# Shaping a nanobody interface with a MoaD family protein

The target is a bacterial MoaD family protein: MLIKYFADVRQLSGCEDQPWTKAAPTLRELLEGLGAQHGAGFRERVFSGQELSPTIIILVNGHHVAHLQGLQTKLGPEDTVAIFPMVAGG

The starting nanobody, numbered sequentially along its chain: QVQLQESGGGLVQPGGSLRLSCAASGRLSSVYLGSWFRQAPGKEREFVAVAGPGGDAAFYADSVQGRFTVSRDDAKNTVYLQMNSLKPEDTAVYYCAIYNRVGPYDWYKYWGQGTQVTVSA

Predicted complex (target, then binder):
Amino acid sequence: MLIKYFADVRQLSGCEDQPWTKAAPTLRELLEGLGAQHGAGFRERVFSGQELSPTIIILVNGHHVAHLQGLQTKLGPEDTVAIFPMVAGG
Amino acid sequence: QVQLQESGGGLVQPGGSLRLSCAASGRLSSVYLGSWFRQAPGKEREFVAVAGPGGDAAFYADSVQGRFTVSRDDAKNTVYLQMNSLKPEDTAVYYCAIYNRVGPYDWYKYWGQGTQVTVSA
């Protein structure tokens, strides 16, 4: 699958686009894997406790995960996941 | 509460350009996503493009990357899709979709009625 990062999330990932070939059956598992790779700063940006941070927007194939299954959203190898902040600079 | 009206569709030759507009009636929050989907005959609706808050975060389907540009004019509550280098395979009904944030984890999704784009010689 392909991960796309924007704004300050891109700074924490160190890249704009990232292929992900490791097992990630759900969005939670994907984000945990990305946090392990990119470090605690990334993890703390994306998670608030056990939930998605309320200041992070995630789209799966252009669909906002709030209209899917949130962190339980199932992912496949052909999916594209976009991660960006709720506001640009504010 | 929020209603969307698409315009700008039509018939165009291959290689041509069209600009779609999506005007929102009602009040959008300061944080919303403006997006475009399309549906060709006999196919499922597919993602085309999305403009995030502030207009700096734009994301495109691979099939339109480099040819289409999504943008927003927040003063007019309007989302745009500039479509260049159009191909017959771009023929579809194009739908505007807006995700409007109404709470920390709560987003309402609104759809327009669609506008037909036909690309043929």
């Amino acid at each position: 699958m392909l991960i796309k990062y924007f704004a300050d999330v891109r700074q924490l990932s160190g890249c704009e686009d990232q292929p992900w070939t490791k097992a990630a059956p759900t969005l939670r598992e994907l984000l945990e894997g990305l946090g392990a790779q990119h470090g605690a700063g990334f993890r703390e940006r994306v998670f608030s406790g056990q939930e998605l941070s309320p200041t992070i927007i995630i789209l799966v194939n252009g669909h906002h995960v709030a209209h899917l299954q949130g962190l339980q959203t199932k992912l496949g190898p052909e999916d594209t996941v976009a991660i960006f902040p709720m506001v640009a600079g504010g | 509460q929020v209603q969307l009206q698409e315009s700008g569709g039509g018939l165009v030759q291959p290689g041509g350009s069209l600009r779609l507009s999506c005007a929102a009636s009602g009040r959008l929050s300061s944080v919303y996503l403006g997006s475009w989907f399309r549906q060709a005959p006999g196919k499922e609706r597919e993602f085309v493009a999305v403009a995030g808050p502030g207009g700096d975060a734009a994301f495109y389907a691979d099939s339109v990357q480099g040819r289409f540009t999504v943008s927003r004019d927040d003063a007019k509550n309007t989302v745009y899709l500039q479509m260049n280098s159009l191909k017959p395979e771009d023929t579809a009904v194009y739908y505007c979709a807006i995700y409007n944030r109404v709470g920390p984890y709560d987003w309402y999704k609104y759809w327009g009625q669609g506008t037909q784009v036909t690309v043929s010689a």

Every structure and every shift in binding described here is a computational prediction, with no measurement to confirm it.

## Along CDR1 and CDR3

We begin with L33Y in CDR1, which ranks worse than the starting design, our reference. Leu33 rests against the target's Ile57, and tyrosine keeps that contact while also reaching the target's Phe84. But the binder's Pro53 and Trp107 lose contacts, and its Tyr99 loses a hydrogen bond. The larger ring probably displaces its neighbours, so we keep leucine.

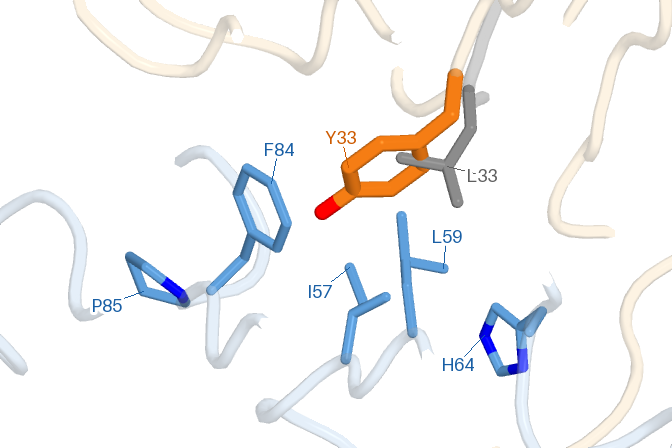
L33Y near the target's Ile57 and Phe84, with the old side chain gray, the new one orange and target residues blue. Each close-up shows one of several predicted models, with close polar atoms joined by dashes; some don't hold up in repeat predictions, and the text doesn't count them.

Next comes P104M in CDR3, which ranks about level with the reference. Proline only grazes the target's Pro54, while the longer methionine settles against it. That extra nonpolar contact brings no evident benefit, and the change is dropped.

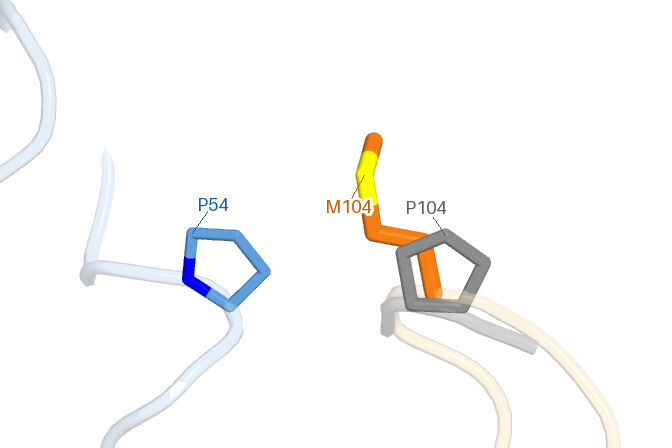
P104M beside the target's Pro54.

With Y108F, also in CDR3, predicted binding is essentially unchanged. Either ring just brushes the target's His67, so the hydroxyl seems to matter little. The reference stands.

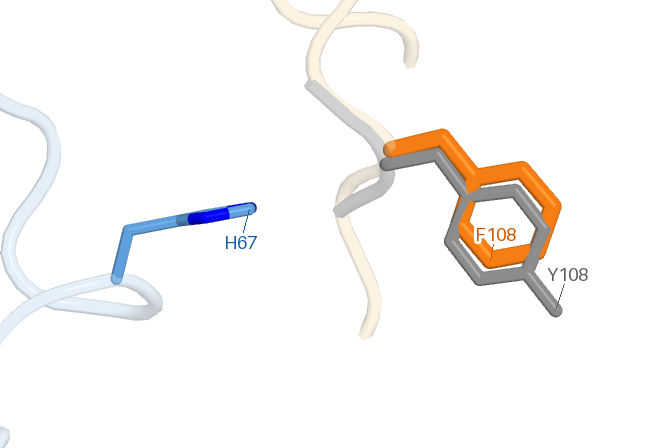
Y108F beside the target's His67.

## Around the target's Phe84

Now we combine V31I in CDR1 with G52A and D56G in CDR2, and this variant outperforms the reference in silico. The binder's Ile31 touches the target's Met86, as valine did. Gly52 had no stable partner, but alanine's methyl group meets the target's Phe84. Position 56 stays at the fringe, near the target's Ala88. Snugger hydrophobic packing is a plausible explanation, though we cannot credit any single change. All three enter the new reference.

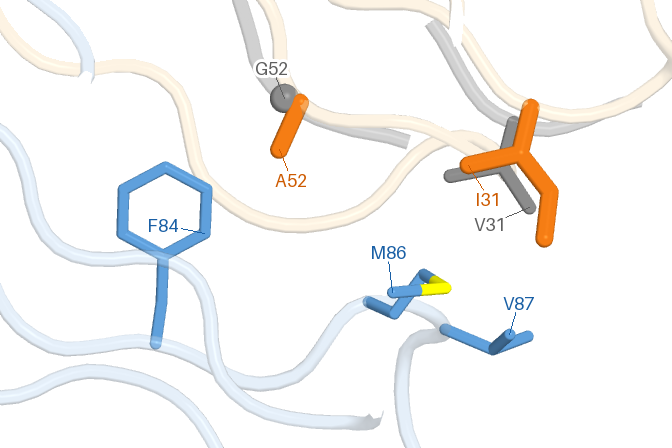
V31I and G52A with the target's Phe84, Met86 and Val87.

On that background, A57I in CDR2 is expected to be a stronger binder. Alanine touches the target's Phe6, whereas isoleucine spans Phe6, Phe84 and Pro85. The binder's Phe59 also trades the target's Lys4 for Leu59 and Phe84. A branched hydrocarbon appears to fill this nonpolar patch on the target's strands well, and we carry it forward.

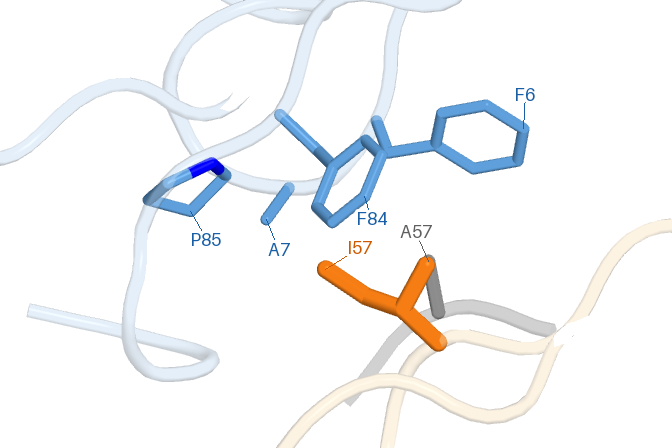
A57I with the target's Phe6, Phe84 and Pro85.

## Facing the target's histidines

Y99L in CDR3 underperforms in silico. The binder's Tyr99 lies against the target's His63, His64 and His67, and hydrogen-bonds to the backbone of His64. Leucine loses both His63 and that bond, while the binder's Phe59 and Trp107 each shed a contact. A purely nonpolar side chain may suit these polar rings less well. Tyrosine stays.

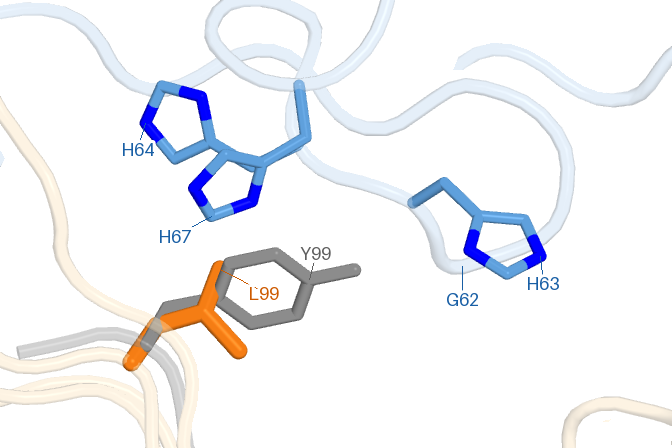
Y99L with the target's His63, His64 and His67.

Take V50A in CDR2 together with Y99F and R101S in CDR3: the variant ranks far worse. Alanine hardly reaches the target's Leu59, which valine covered. Phenylalanine gives up the same histidine interactions as leucine did, and serine loses arginine's contact with the target's Met86. The binder's Tyr105 also loses its hydrogen bond to the target's Leu52 backbone. These losses probably add up, and nothing is kept.

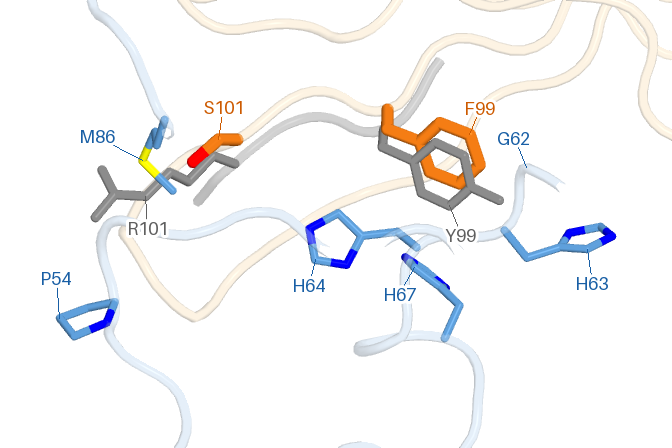
Y99F and R101S with the target's His63, His64, His67 and Met86.

The combination F59R, Y99W and P104G is expected to be a much weaker binder. It yields no reliable bound structure, so we can reason only from the reference. There, Phe59 in CDR2 covers the target's Phe6, Leu59, Ala82 and Phe84, a greasy setting for a charged arginine. Tryptophan might also crowd the histidines, and glycine might loosen CDR3. We set the variant aside.

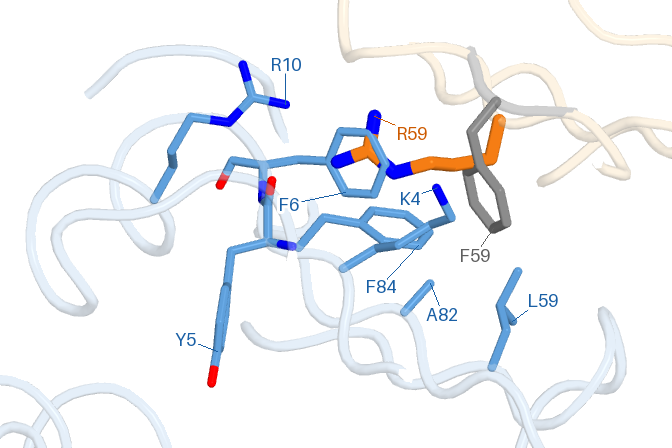
F59R, laid onto the reference pose, with the target's Phe6, Leu59, Ala82 and Phe84.

## Across CDR2 and CDR3

G56A, F59Y and Y105M together underperform by a wide margin in silico. The binder's Ala56 finds no lasting partner. Its Tyr59 exchanges the target's Phe84 for Lys4, which also forms a salt bridge with the binder's Asp62. Methionine, however, loses both of Tyr105's interactions: the hydrogen bond to the target's Leu52 backbone and the contact with Pro54. That may be the main cost, though it is not tested alone. The reference is unchanged.

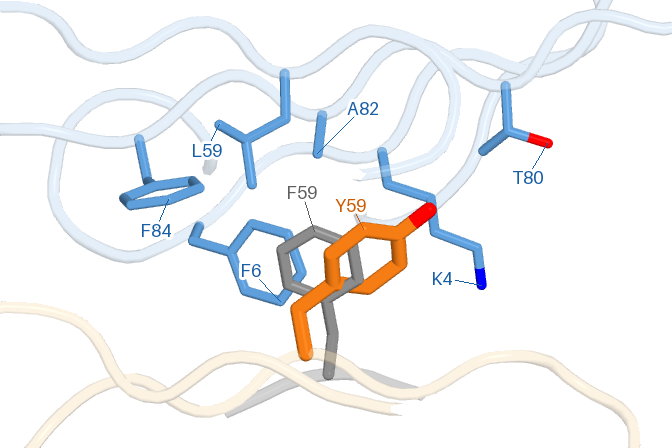
F59Y with the target's Lys4, Phe6, Leu59 and Ala82.

What about G56D, I57P and R101P? The variant ranks far worse. Unlike glycine, the binder's Asp56 touches the target's Phe6 and Ala7, hydrogen-bonds to the Ala7 backbone and pairs with Arg10. Yet Pro57 abandons the patch that isoleucine filled, and Pro101 leaves the target's Met86. The new polar bonds apparently cannot offset the lost packing, and the prolines may distort their loops. We keep none of it.

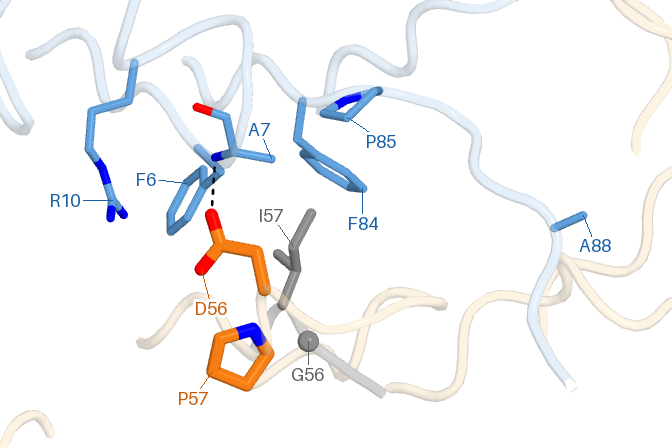
I57P and G56D with the target's Phe6, Ala7, Arg10, Phe84 and Pro85.

From P53N, I57R and Y105F we again expect a much weaker binder. Pro53 in CDR2 only skims the target's Met86 and Ala88, whereas asparagine hydrogen-bonds to the Val87 backbone and meets Gly90. Arginine retains the target's Phe84, reaches Val87 and bonds to the Pro85 backbone, but leaves Phe6. Phenylalanine still touches the target's Pro54 but lacks the hydroxyl to bond with Leu52. Bonds to the target's probably flexible tail may be poor compensation, and the reference holds.

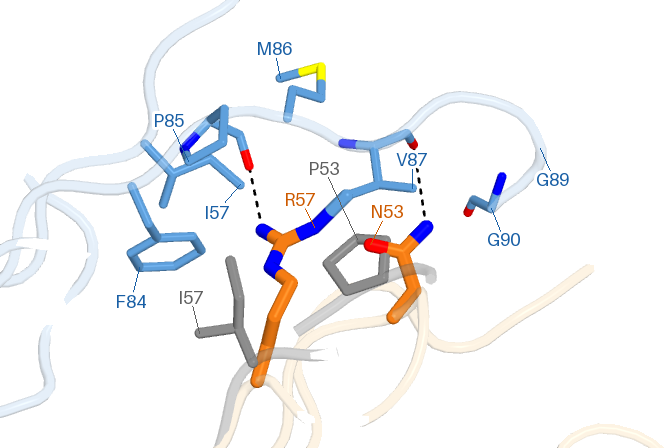
I57R and P53N with the target's Phe84, Pro85, Val87 and Gly90.

V50P, Y99M and K109V, made together, rank far worse. No trustworthy complex emerges, so contacts cannot tell us why. In the reference, Val50 meets the target's Leu59, Tyr99 meets the histidines and Lys109 in CDR3 lies against His67. Proline could disturb the backbone at position 50, and the other two changes remove polar groups. The variant is discarded.

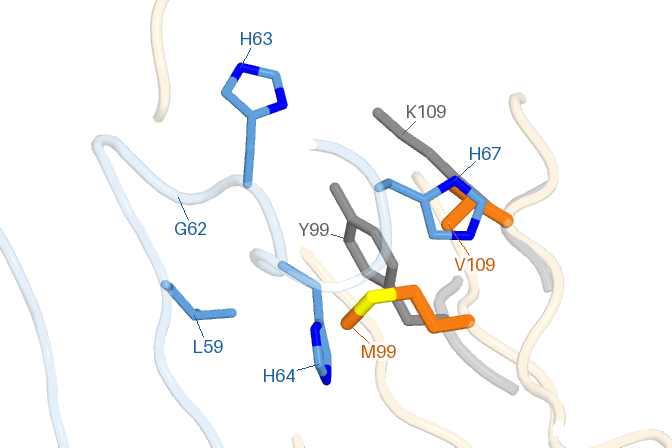
Y99M and K109V, laid onto the reference pose, with the target's His63, His64 and His67.

Three CDR2 changes, P53N, I57F and A58N, underperform heavily in silico. Here too the binding geometry is uncertain. In the reference, the binder's Pro53 and Ala58 touch the target only lightly, while its Ile57 is well engaged. A rigid phenyl ring may fit that spot poorly, but either asparagine could also be responsible. None is retained.

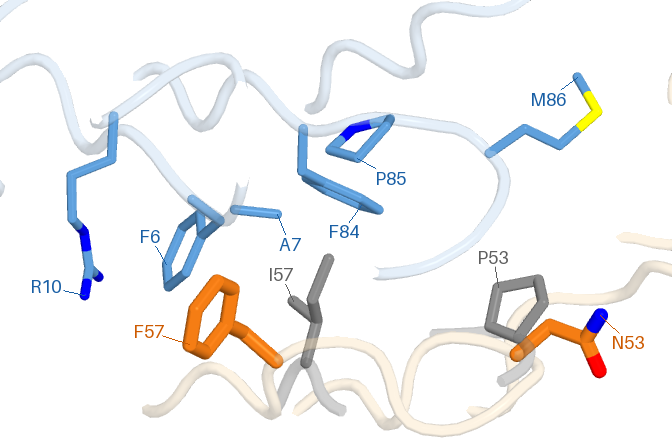
I57F and P53N, laid onto the reference pose, with the target's Phe6, Phe84, Pro85 and Met86.

## Near the target's Lys4, His67 and Met86

We now combine F59Y, Y99D and Y108K, and the variant ranks better. As before, Tyr59 swaps the target's Phe84 for Lys4, and the binder's Asp62 forms a salt bridge to that lysine. Asp99 gives up tyrosine's ring contacts and backbone bond but hydrogen-bonds to the target's His67, while the binder's Trp107 loses its backbone bond to that histidine. The binder's Leu33 gains the target's His64, and position 108 remains peripheral.

This suggests that position 99 can do without a ring if it offers a suitable polar group. F59Y has now appeared with opposite outcomes, so its own contribution is unresolved. All three changes pass into the new reference.

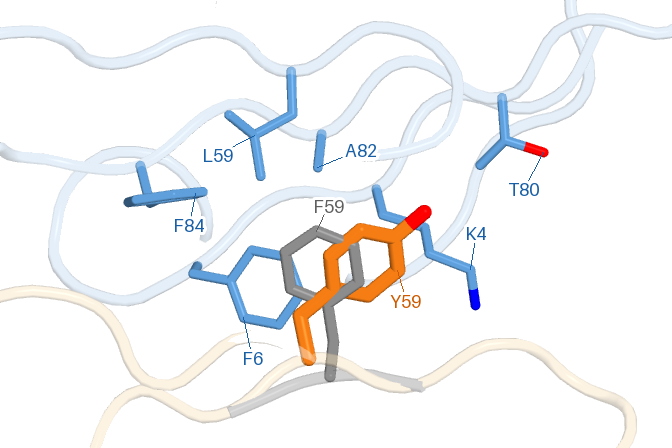
F59Y with the target's Lys4, Phe6, Leu59, Ala82 and Phe84.

I31F in CDR1 performs about the same in silico. Phenylalanine keeps isoleucine's contact with the target's Met86 and adds the target's Ile57, but the binder's Leu33, Ala52 and Pro53 each lose a contact. Gains and losses seem to cancel, and isoleucine stays.

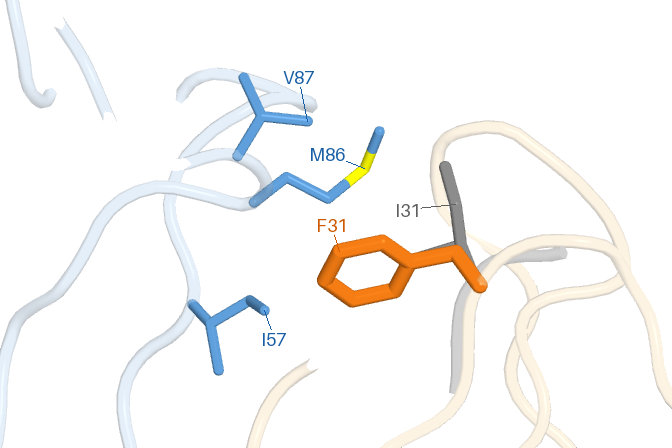
I31F with the target's Ile57 and Met86.

K109D is expected to be a weaker binder. In this reference, Lys109 hydrogen-bonds to the target's His63 and lies against His67, and aspartate keeps only the latter contact. The binder's Tyr32 gains contacts while its Ile31, Ala52 and Pro53 lose some. The shorter, oppositely charged side chain may unsettle the fit, so we retain lysine.

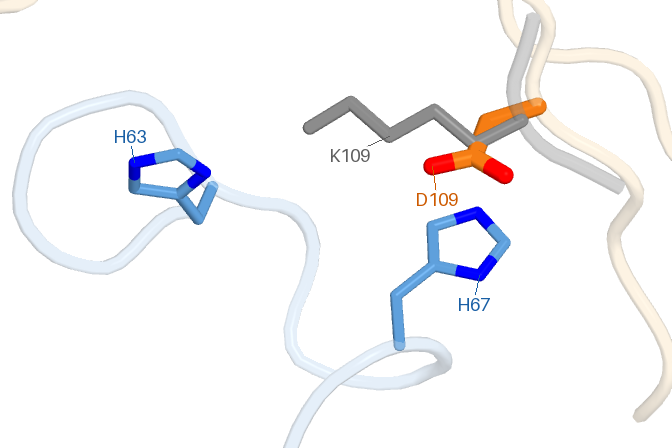
K109D with the target's His63 and His67.

## The interface as a whole

The best design carries V31I, G52A, D56G, A57I, F59Y, Y99D and Y108K. It ranks far better than the start, and its interface is predicted with confidence.

Its sequence is: QVQLQESGGGLVQPGGSLRLSCAASGRLSSIYLGSWFRQAPGKEREFVAVAAPGGGIAYYADSVQGRFTVSRDDAKNTVYLQMNSLKPEDTAVYYCAIDNRVGPYDWKKYWGQGTQVTVSA

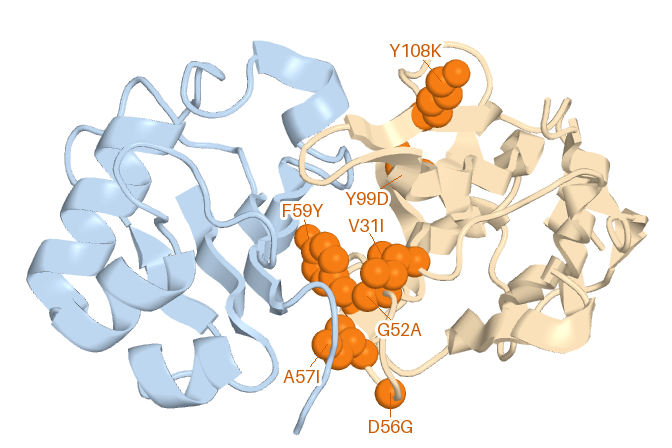
The final complex, with the target pale blue, the binder pale orange and side chains that differ from the start as orange spheres.

So what does this target want? Over its Phe6, Leu59, Phe84 and Pro85, the predictions favor hydrophobic packing from the binder's Val50, Ala52, an aromatic ring at 59 and, most clearly, Ile57. Around the target's Ile57 and Met86, they favor leucine over tyrosine at binder position 33, and accept isoleucine or phenylalanine at 31. The binder's Arg101 and Trp107 also cover this area, while its framework Phe37 and Phe47 meet the target's loop around Gly62.

Near the target's histidines, the predictions favor hydrogen-bonding side chains: aspartate or tyrosine at binder position 99, and lysine at 109. They also favor keeping the binder's Tyr105 bonded to the target's Leu52 backbone, and its Asp62 paired with Lys4, though neither is tested in isolation. Binder positions 104 and 108 appear more tolerant.

The things to avoid, on these predictions, are bulk that displaces neighbours, a purely nonpolar residue at 99, reversing the charge at 109, and combinations that introduce prolines or trade central hydrophobic contacts for polar bonds at the edge.